# Shaping a nanobody against NirD

A cysteine in a strand of NirD, the small subunit of nitrite reductase, offers a binder both a side chain to lean against and a backbone to pair with. Around it lie further strands that mix hydrophobic and charged residues. All structures and binding effects described here are model predictions, and experiments might show something different.

The target sequence is: MLLTLEKNETITWHLACRAEDVPEDGGACALIEGRQVAVFNFTRRGEWYATDNQCPHRQQMALSRGMIGSQGGEPKVACPFHKKTFSLQSGKCLSDKGYEIATYEVRVEDGLVYVAL

The starting nanobody is: EVQLLESGGGEVQPGGSLRLSCAASGFAVSDYVMSWYRQAPGKQREWVSTISIEGRTLYAESVKGRFTISRDNAKNTLYLQMSSLRAEDTAVYYCAALMSLGGGREFGPYWGQGTLVTVKP

The predicted pose of the binder on its target:
Amino acid sequence: MLLTLEKNETITWHLACRAEDVPEDGGACALIEGRQVAVFNFTRRGEWYATDNQCPHRQQMALSRGMIGSQGGEPKVACPFHKKTFSLQSGKCLSDKGYEIATYEVRVEDGLVYVAL
Amino acid sequence: EVQLLESGGGEVQPGGSLRLSCAASGFAVSDYVMSWYRQAPGKQREWVSTISIEGRTLYAESVKGRFTISRDNAKNTLYLQMSSLRAEDTAVYYCAALMSLGGGREFGPYWGQGTLVTVKP
Repeated sequence: MLLTLEKNETITWHLACRAEDVPEDGGACALIEGRQVAVFNFTRRGEWYATDNQCPHRQQMALSRGMIGSQGGEPKVACPFHKKTFSLQSGKCLSDKGYEIATYEVRVEDGLVYVAL
Repeated sequence: EVQLLESGGGEVQPGGSLRLSCAASGFAVSDYVMSWYRQAPGKQREWVSTISIEGRTLYAESVKGRFTISRDNAKNTLYLQMSSLRAEDTAVYYCAALMSLGGGREFGPYWGQGTLVTVKP
């Protein structure tokens, strides 16, 4: 059993994809337990982020195809359909109040990307 | 057509050993990242072990030192050697291949049907 009594240690790690399959400064989608998870490779920062792939605006499974960037050091992704923009740290929509997405911890080991769900 | 067929499950006493097999067809196991997962009753499916295309192995902390993942490319078969088995290892064990879905940047496991391992109390 991987679960612990501490909140931060109750997560289960899942293999998402190979790191080399995620475009530099771009994203890819991993299907994990029937859920679509977007994974983002911030190559210049050496950072990785993961979110739900569903944009909450129109429930489109599209965030992995979104344009990533940063504003004031905050990593973000813009949904390709209507440009709703989300913080990859907090999950909150930066462009329109009232939307948010789940974010997940990411770990890269031996060229493989894992996501905590 | 891609297929994964697990076998080797069964009942075993605590401290015992089992070897699980996953016969693959429709692709070469050497060309894909291959993994074992398990699902205990009432719980989420959890990652157990992975072997990379280059043959490097990774293990969940709960099984490290007790389980060994391997493959036989000539037989196109993935293995999980399990030893020092405990009651908490009771689960359905699944073989999985990490595959590109839809030909793009979408990835996910292609699952076998599973094989049941029961470690008696």

Residues are numbered sequentially along each chain, not by an antibody scheme. The binder's CDR3 loop runs beside that cysteine, target Cys29, while CDR1 meets target Arg18 and Leu112, and CDR2 meets target Asp110 and Tyr114. Each design is compared with the parent sequence, meaning the best one so far.

## CDR3 along the Cys29 strand

What happens when E106Y puts an aromatic ring in CDR3? The modelled interface deteriorates. Binder Glu106 rests against target Cys29, whereas the tyrosine design cannot be placed reliably on the target. Tyrosine both adds bulk and removes a charge, and either could matter.

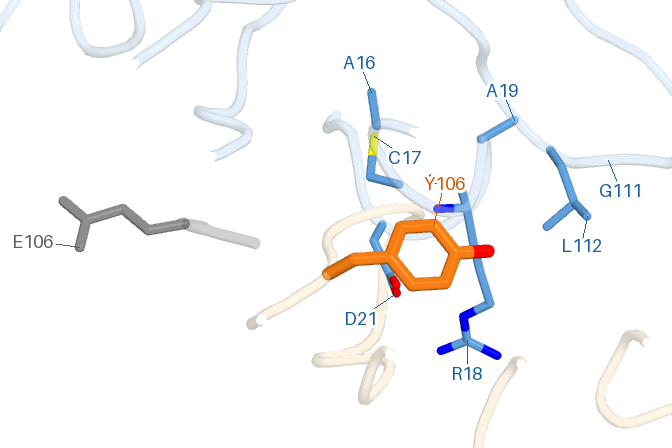
E106Y, overlaid on the parent's pose, with the old side chain in gray, the new one in orange, and target residues including Cys17, Arg18 and Asp21 in blue. In every panel, a dashed line is a polar contact in that particular model; only those that persist from model to model count as bonds in the text.

Can leucine stand in for the neighboring phenylalanine, as F107L? This mutation is computed to be unfavorable. Binder Phe107 lies against target Cys17, Asp21 and Ala28, and its backbone hydrogen-bonds to those of target Cys29 and Leu31. With leucine the binding geometry is uncertain, but the broad, flat ring plausibly fills this spot better.

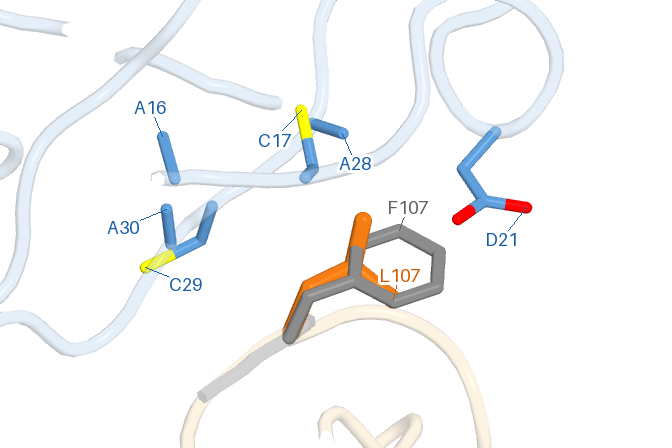
F107L among target Cys17, Asp21, Ala28 and Cys29.

How does a nonaromatic hydrophobic residue fare at position 106, with E106L? Here too the modelled interface deteriorates. Leucine might seem a natural partner for target Cys29, which the glutamate touches, yet no dependable arrangement emerges. An aromatic ring is therefore unlikely to be the whole problem at this position.

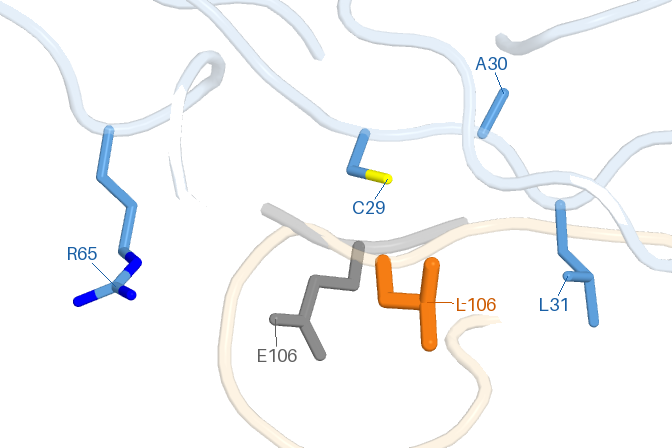
E106L beside target Cys29, Ala30, Leu31 and Arg65.

What does E106F, tyrosine's ring without its hydroxyl, do? It is computed to be unfavorable. The glutamate's contact with target Cys29 gives way to a complex too uncertain to read, so omitting the hydroxyl does not rescue the ring.

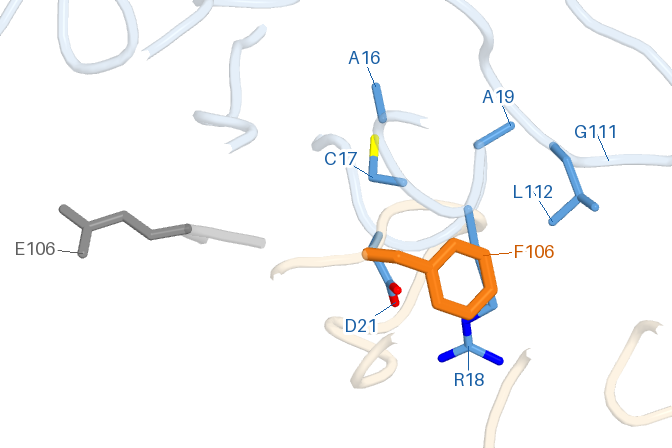
E106F overlaid on the parent's pose, with target Cys17, Arg18, Asp21 and Leu112.

And if E106G removes the side chain altogether? The modelled interface again deteriorates. Glycine has no side chain to set against target Cys29, may loosen the loop, and leaves the binder without a clear placement. Since small and large replacements both lose, glutamate's charge or polarity may be what counts, although the contacts do not show why.

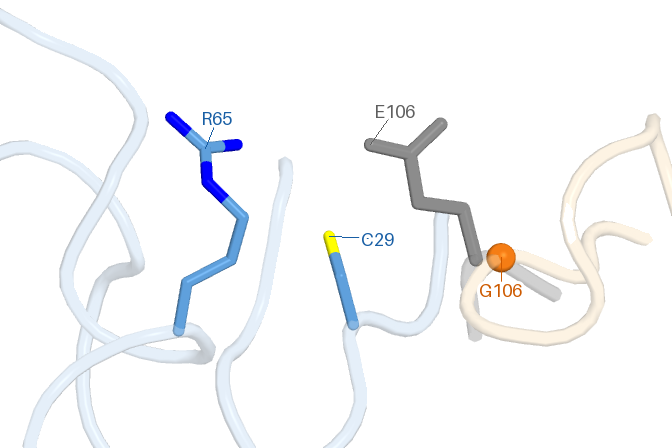
E106G overlaid on the parent's pose, near target Cys29 and Arg65.

## CDR1 beside Arg18

Does a change that preserves shape, V33T in CDR1, make a difference? It does, and the computed effect is unfavorable. Binder Val33 nestles against target Arg18 and Leu112, while the threonine design has no trustworthy pose. Threonine trades a methyl for a hydroxyl, which suggests that this spot prefers a nonpolar surface.

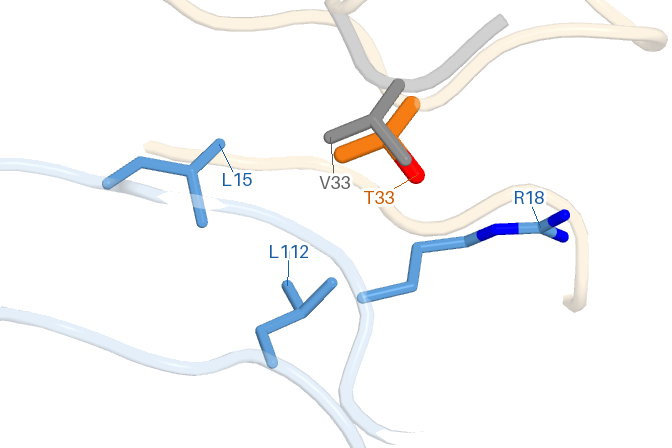
V33T with target Leu15, Arg18 and Leu112.

## The flanks of CDR3

What follows when R105M makes a long CDR3 side chain neutral? The modelled interface deteriorates. Binder Arg105 lies along target Pro23 and Ala28, hydrogen-bonds to the backbone of target Gly27, and pairs its own backbone with that of target Cys29. The methionine design cannot be positioned with confidence, perhaps because it keeps much of the reach but lacks the polar tip.

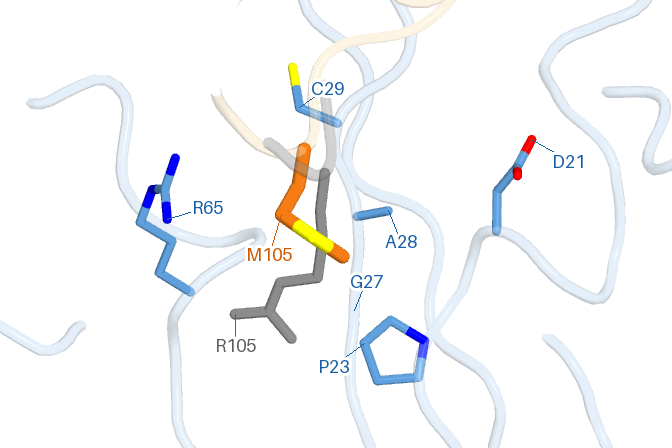
R105M near target Pro23, Gly27, Ala28 and Cys29.

Would methionine suit the start of CDR3, as L98M? The swap is computed to be unfavorable. Binder Leu98 sits against target Leu15 and Cys17, and methionine's contacts cannot be assigned reliably. Both residues are hydrophobic, so leucine's branched shape may be the important feature.

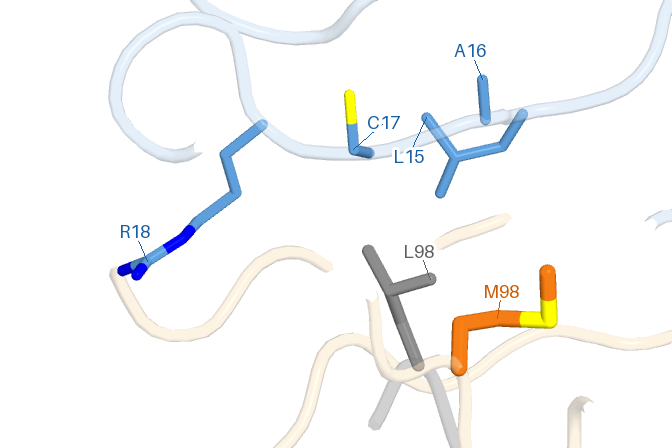
L98M beside target Leu15, Ala16, Cys17 and Arg18.

What about P109L, at the other end of CDR3? The modelled interface improves greatly, and this design becomes the parent sequence. Binder Pro109 only grazes target Leu31, and leucine brushes both target Leu15 and Leu31.

More changes at a distance: binder Tyr37 now meets target His14, binder Thr50 hydrogen-bonds to target Tyr114, and binder Leu58 reaches target Glu109. The light local contacts hardly explain so large a gain. Releasing proline's backbone constraint may let the whole binding face settle more closely.

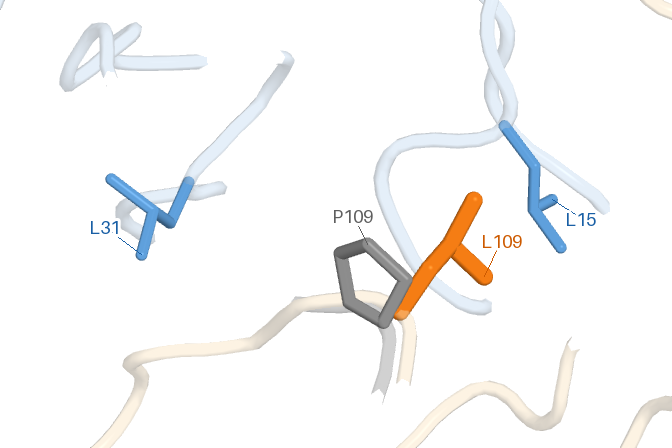
P109L with target Leu15 and Leu31.

On this new parent, does the shorter branch of L98V fit in CDR3? It is computed to be strongly unfavorable. Leucine's contacts with target Leu15 and Cys17 give way to an unresolved binding mode. Valine branches closer to the backbone and may fall short of this patch, in keeping with the shape preference that methionine suggests.

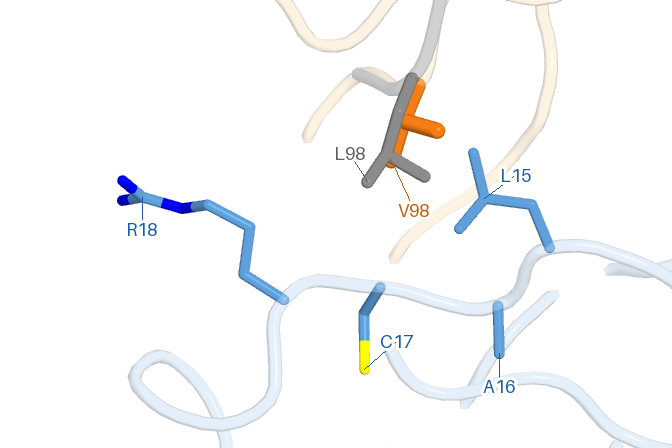
L98V beside target Leu15, Ala16, Cys17 and Arg18.

## The CDR2 face

How does CDR2 respond to a proline, introduced by L58P? The modelled interface holds about level, and the parent is retained. Binder Leu58 now touches target Glu109, Asp110, Leu112 and Tyr114, of which proline keeps only Glu109. Shedding those contacts at no clear cost implies that leucine gains little from this partly acidic surface.

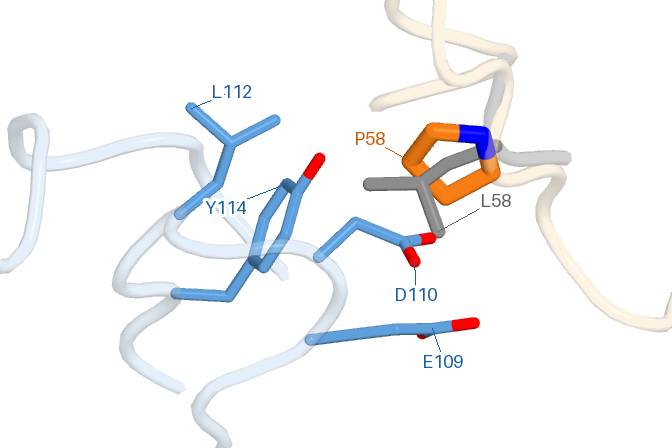
L58P facing target Glu109, Asp110, Leu112 and Tyr114.

What does a positive charge do elsewhere in CDR2, with I53R? Its computed effect is roughly neutral, so the mutation is not kept. Binder Ile53 just skims target Arg18. Arginine makes fuller contact with it but brings like charges together, and the two effects may cancel.

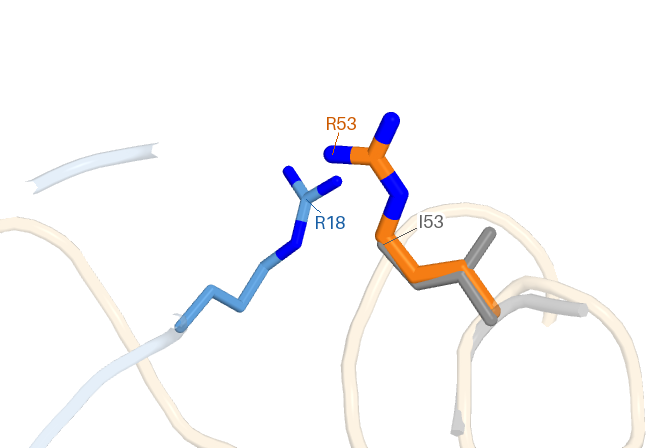
I53R next to target Arg18.

## The middle of CDR3

With P109L in place, how does F107L fare? The modelled interface deteriorates sharply. Phenylalanine still covers target Cys17, Asp21 and Ala28 and pairs with the target's backbone, whereas the leucine design finds no convincing pose. The contacts gained elsewhere apparently do not make the ring dispensable.

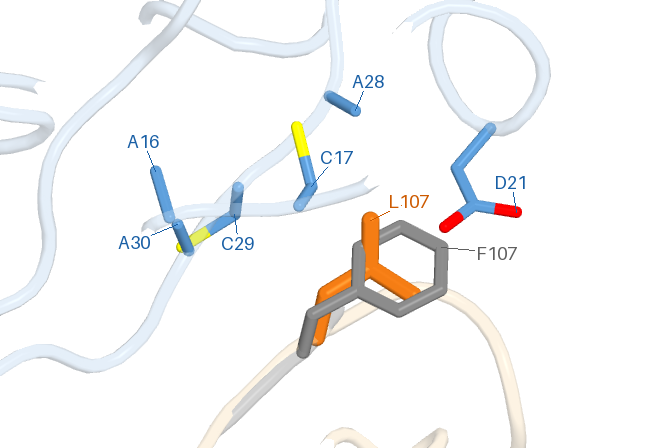
F107L among target Cys17, Asp21, Ala28 and Cys29.

Is E106F accepted in the same background? No, it is computed to be highly unfavorable. Binder Glu106 makes only glancing contact with target Cys29 in this parent, yet phenylalanine leaves the binder's position in doubt. The contacts do not explain the loss, and a lightly engaged residue is evidently not always free to change.

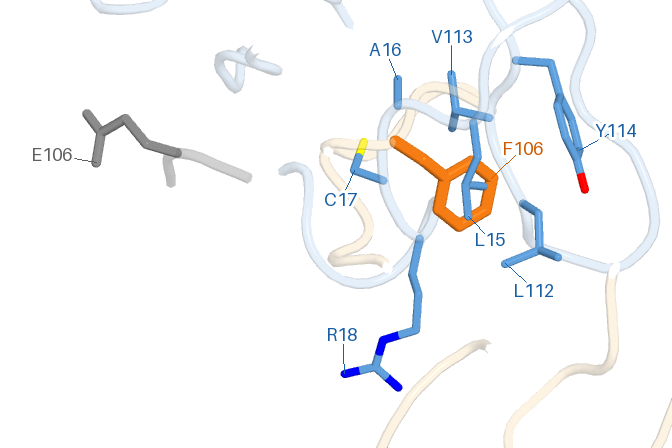
E106F overlaid on the parent's pose, with target Leu15, Cys17, Leu112 and Tyr114.

## CDR2 and neighboring CDR1

What comes of a small amide in CDR2, through L58N? The modelled interface improves markedly, making P109L/L58N the parent sequence. Where leucine simply lies against target Glu109, Asp110, Leu112 and Tyr114, binder Asn58 hydrogen-bonds to Asp110 and Tyr114. An amide can both donate and accept hydrogen bonds, which probably suits these polar groups. This also fits the proline result, in which giving up nonpolar contact makes little difference.

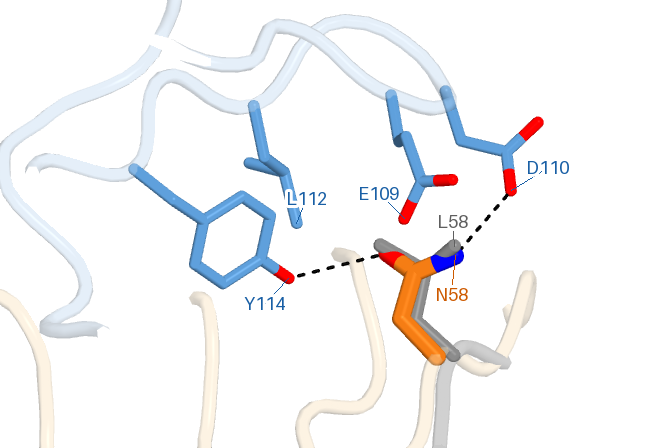
L58N facing target Glu109, Asp110, Leu112 and Tyr114.

Does an amide suit position 53 of the same loop, as I53Q? The modelled interface is about as good as before, and isoleucine stays. In this parent, binder Ile53 rests against target Arg18, which glutamine scarcely reaches. Together with the arginine design, this suggests a tolerant position.

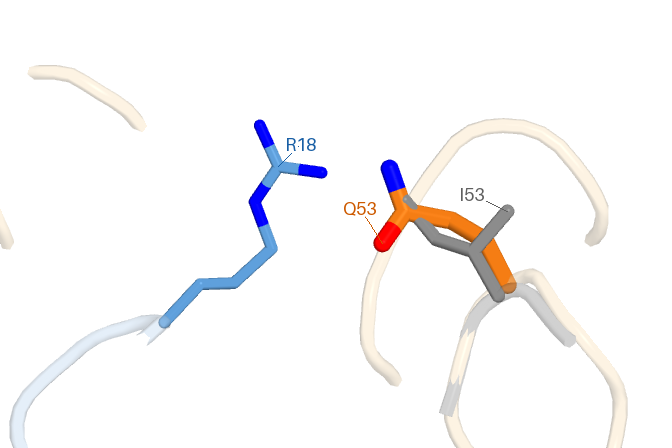
I53Q next to target Arg18.

What if S35Y enlarges a small residue in CDR1? The computed result is very unfavorable. Binder Ser35 is in faint contact with target Leu15, and the tyrosine design cannot be seated with any certainty. A weak contact need not mean spare room, and the ring may crowd the two surfaces apart.

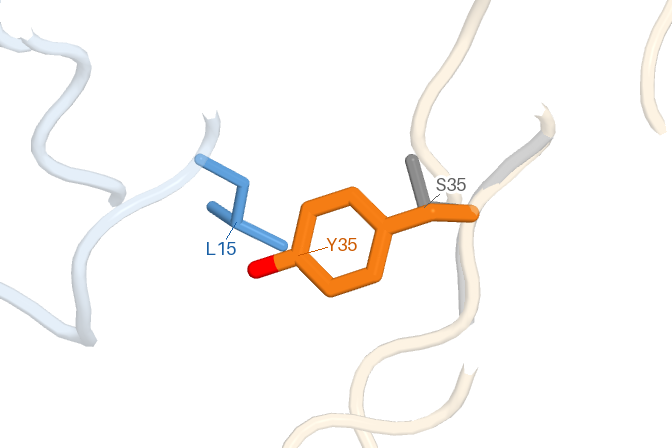
S35Y overlaid on the parent's pose, near target Leu15.

## CDR3 around Cys17

How does F107L behave once the parent carries P109L/L58N? The modelled interface deteriorates substantially, this time with a pose clear enough to interpret. Binder Leu107 keeps the contacts with target Cys17 and Asp21 and the backbone bonds to target Cys29 and Leu31, but loses target Ala28.

Farther away, binder Asn58 trades its hydrogen bond to target Asp110 for one to target Glu109, and binder Glu106 gains one to target Gln36. Binder Thr50 and Ile53 lose their packing against target Leu112 and Arg18, respectively. The ring may therefore help set how the whole nanobody sits.

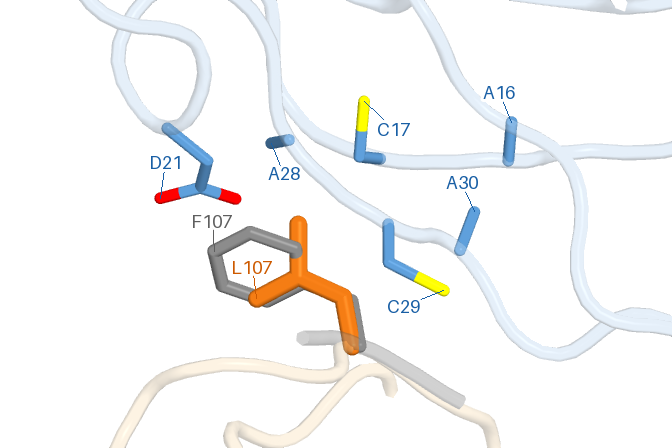
F107L with target Cys17, Asp21, Ala28 and Cys29.

Can a large aromatic residue serve at the start of CDR3, as L98W? The mutation is computed to be strongly unfavorable. Leucine fits against target Leu15 and Cys17, while tryptophan yields no credible arrangement. With a smaller, a more flexible and a bulkier replacement all losing, this patch appears to select for size and shape.

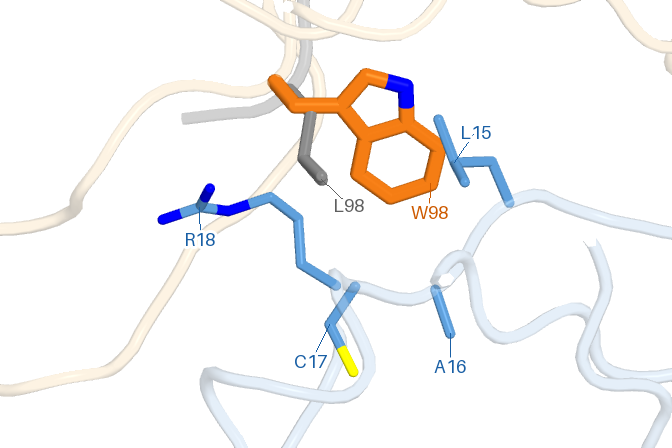
L98W beside target Leu15, Ala16, Cys17 and Arg18.

## The whole interface

The best design is P109L/L58N, whose interface is confidently modelled and greatly improved over the start. Its sequence is: EVQLLESGGGEVQPGGSLRLSCAASGFAVSDYVMSWYRQAPGKQREWVSTISIEGRTNYAESVKGRFTISRDNAKNTLYLQMSSLRAEDTAVYYCAALMSLGGGREFGLYWGQGTLVTVKP

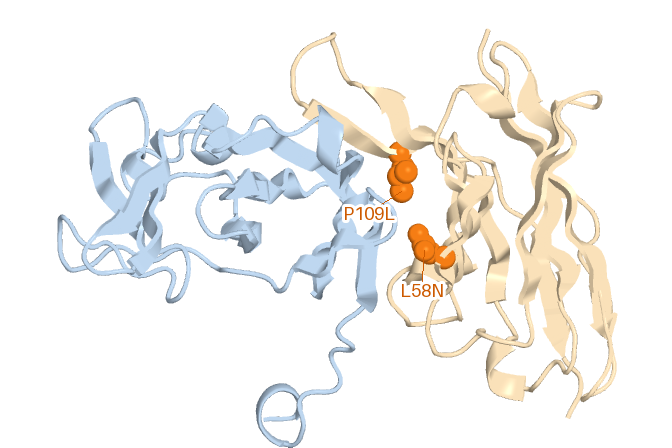
The final complex, with the target in pale blue, the binder in pale orange, and the P109L/L58N side chains as orange spheres.

The predictions favor a CDR3 whose backbone pairs with target Cys29 and Leu31. Within that loop they favor the ring of Phe107 over target Cys17, Asp21 and Ala28, the long, polar-tipped Arg105 beside target Pro23, and the medium-sized, branched Leu98 against target Leu15 and Cys17. Leucine is preferred to proline at binder position 109, and glutamate to every replacement tried at 106, though direct contacts explain neither well.

Outside CDR3, they favor nonpolar binder Val33 against target Arg18 and Leu112, and a hydrogen-bonding amide at binder position 58 facing target Asp110 and Tyr114. Binder Tyr37, Trp47 and Thr50 add contacts, and binder Arg45 forms a salt bridge with target Glu33, but none of these is tested by mutation. Binder position 53 accepts arginine or glutamine with little computed change.

The changes to avoid in the binder, on these predictions, are shrinking the ring at 107 to leucine, reshaping Leu98, removing the charges at 105 or 106, adding a hydroxyl at 33, and placing a bulky ring at 35.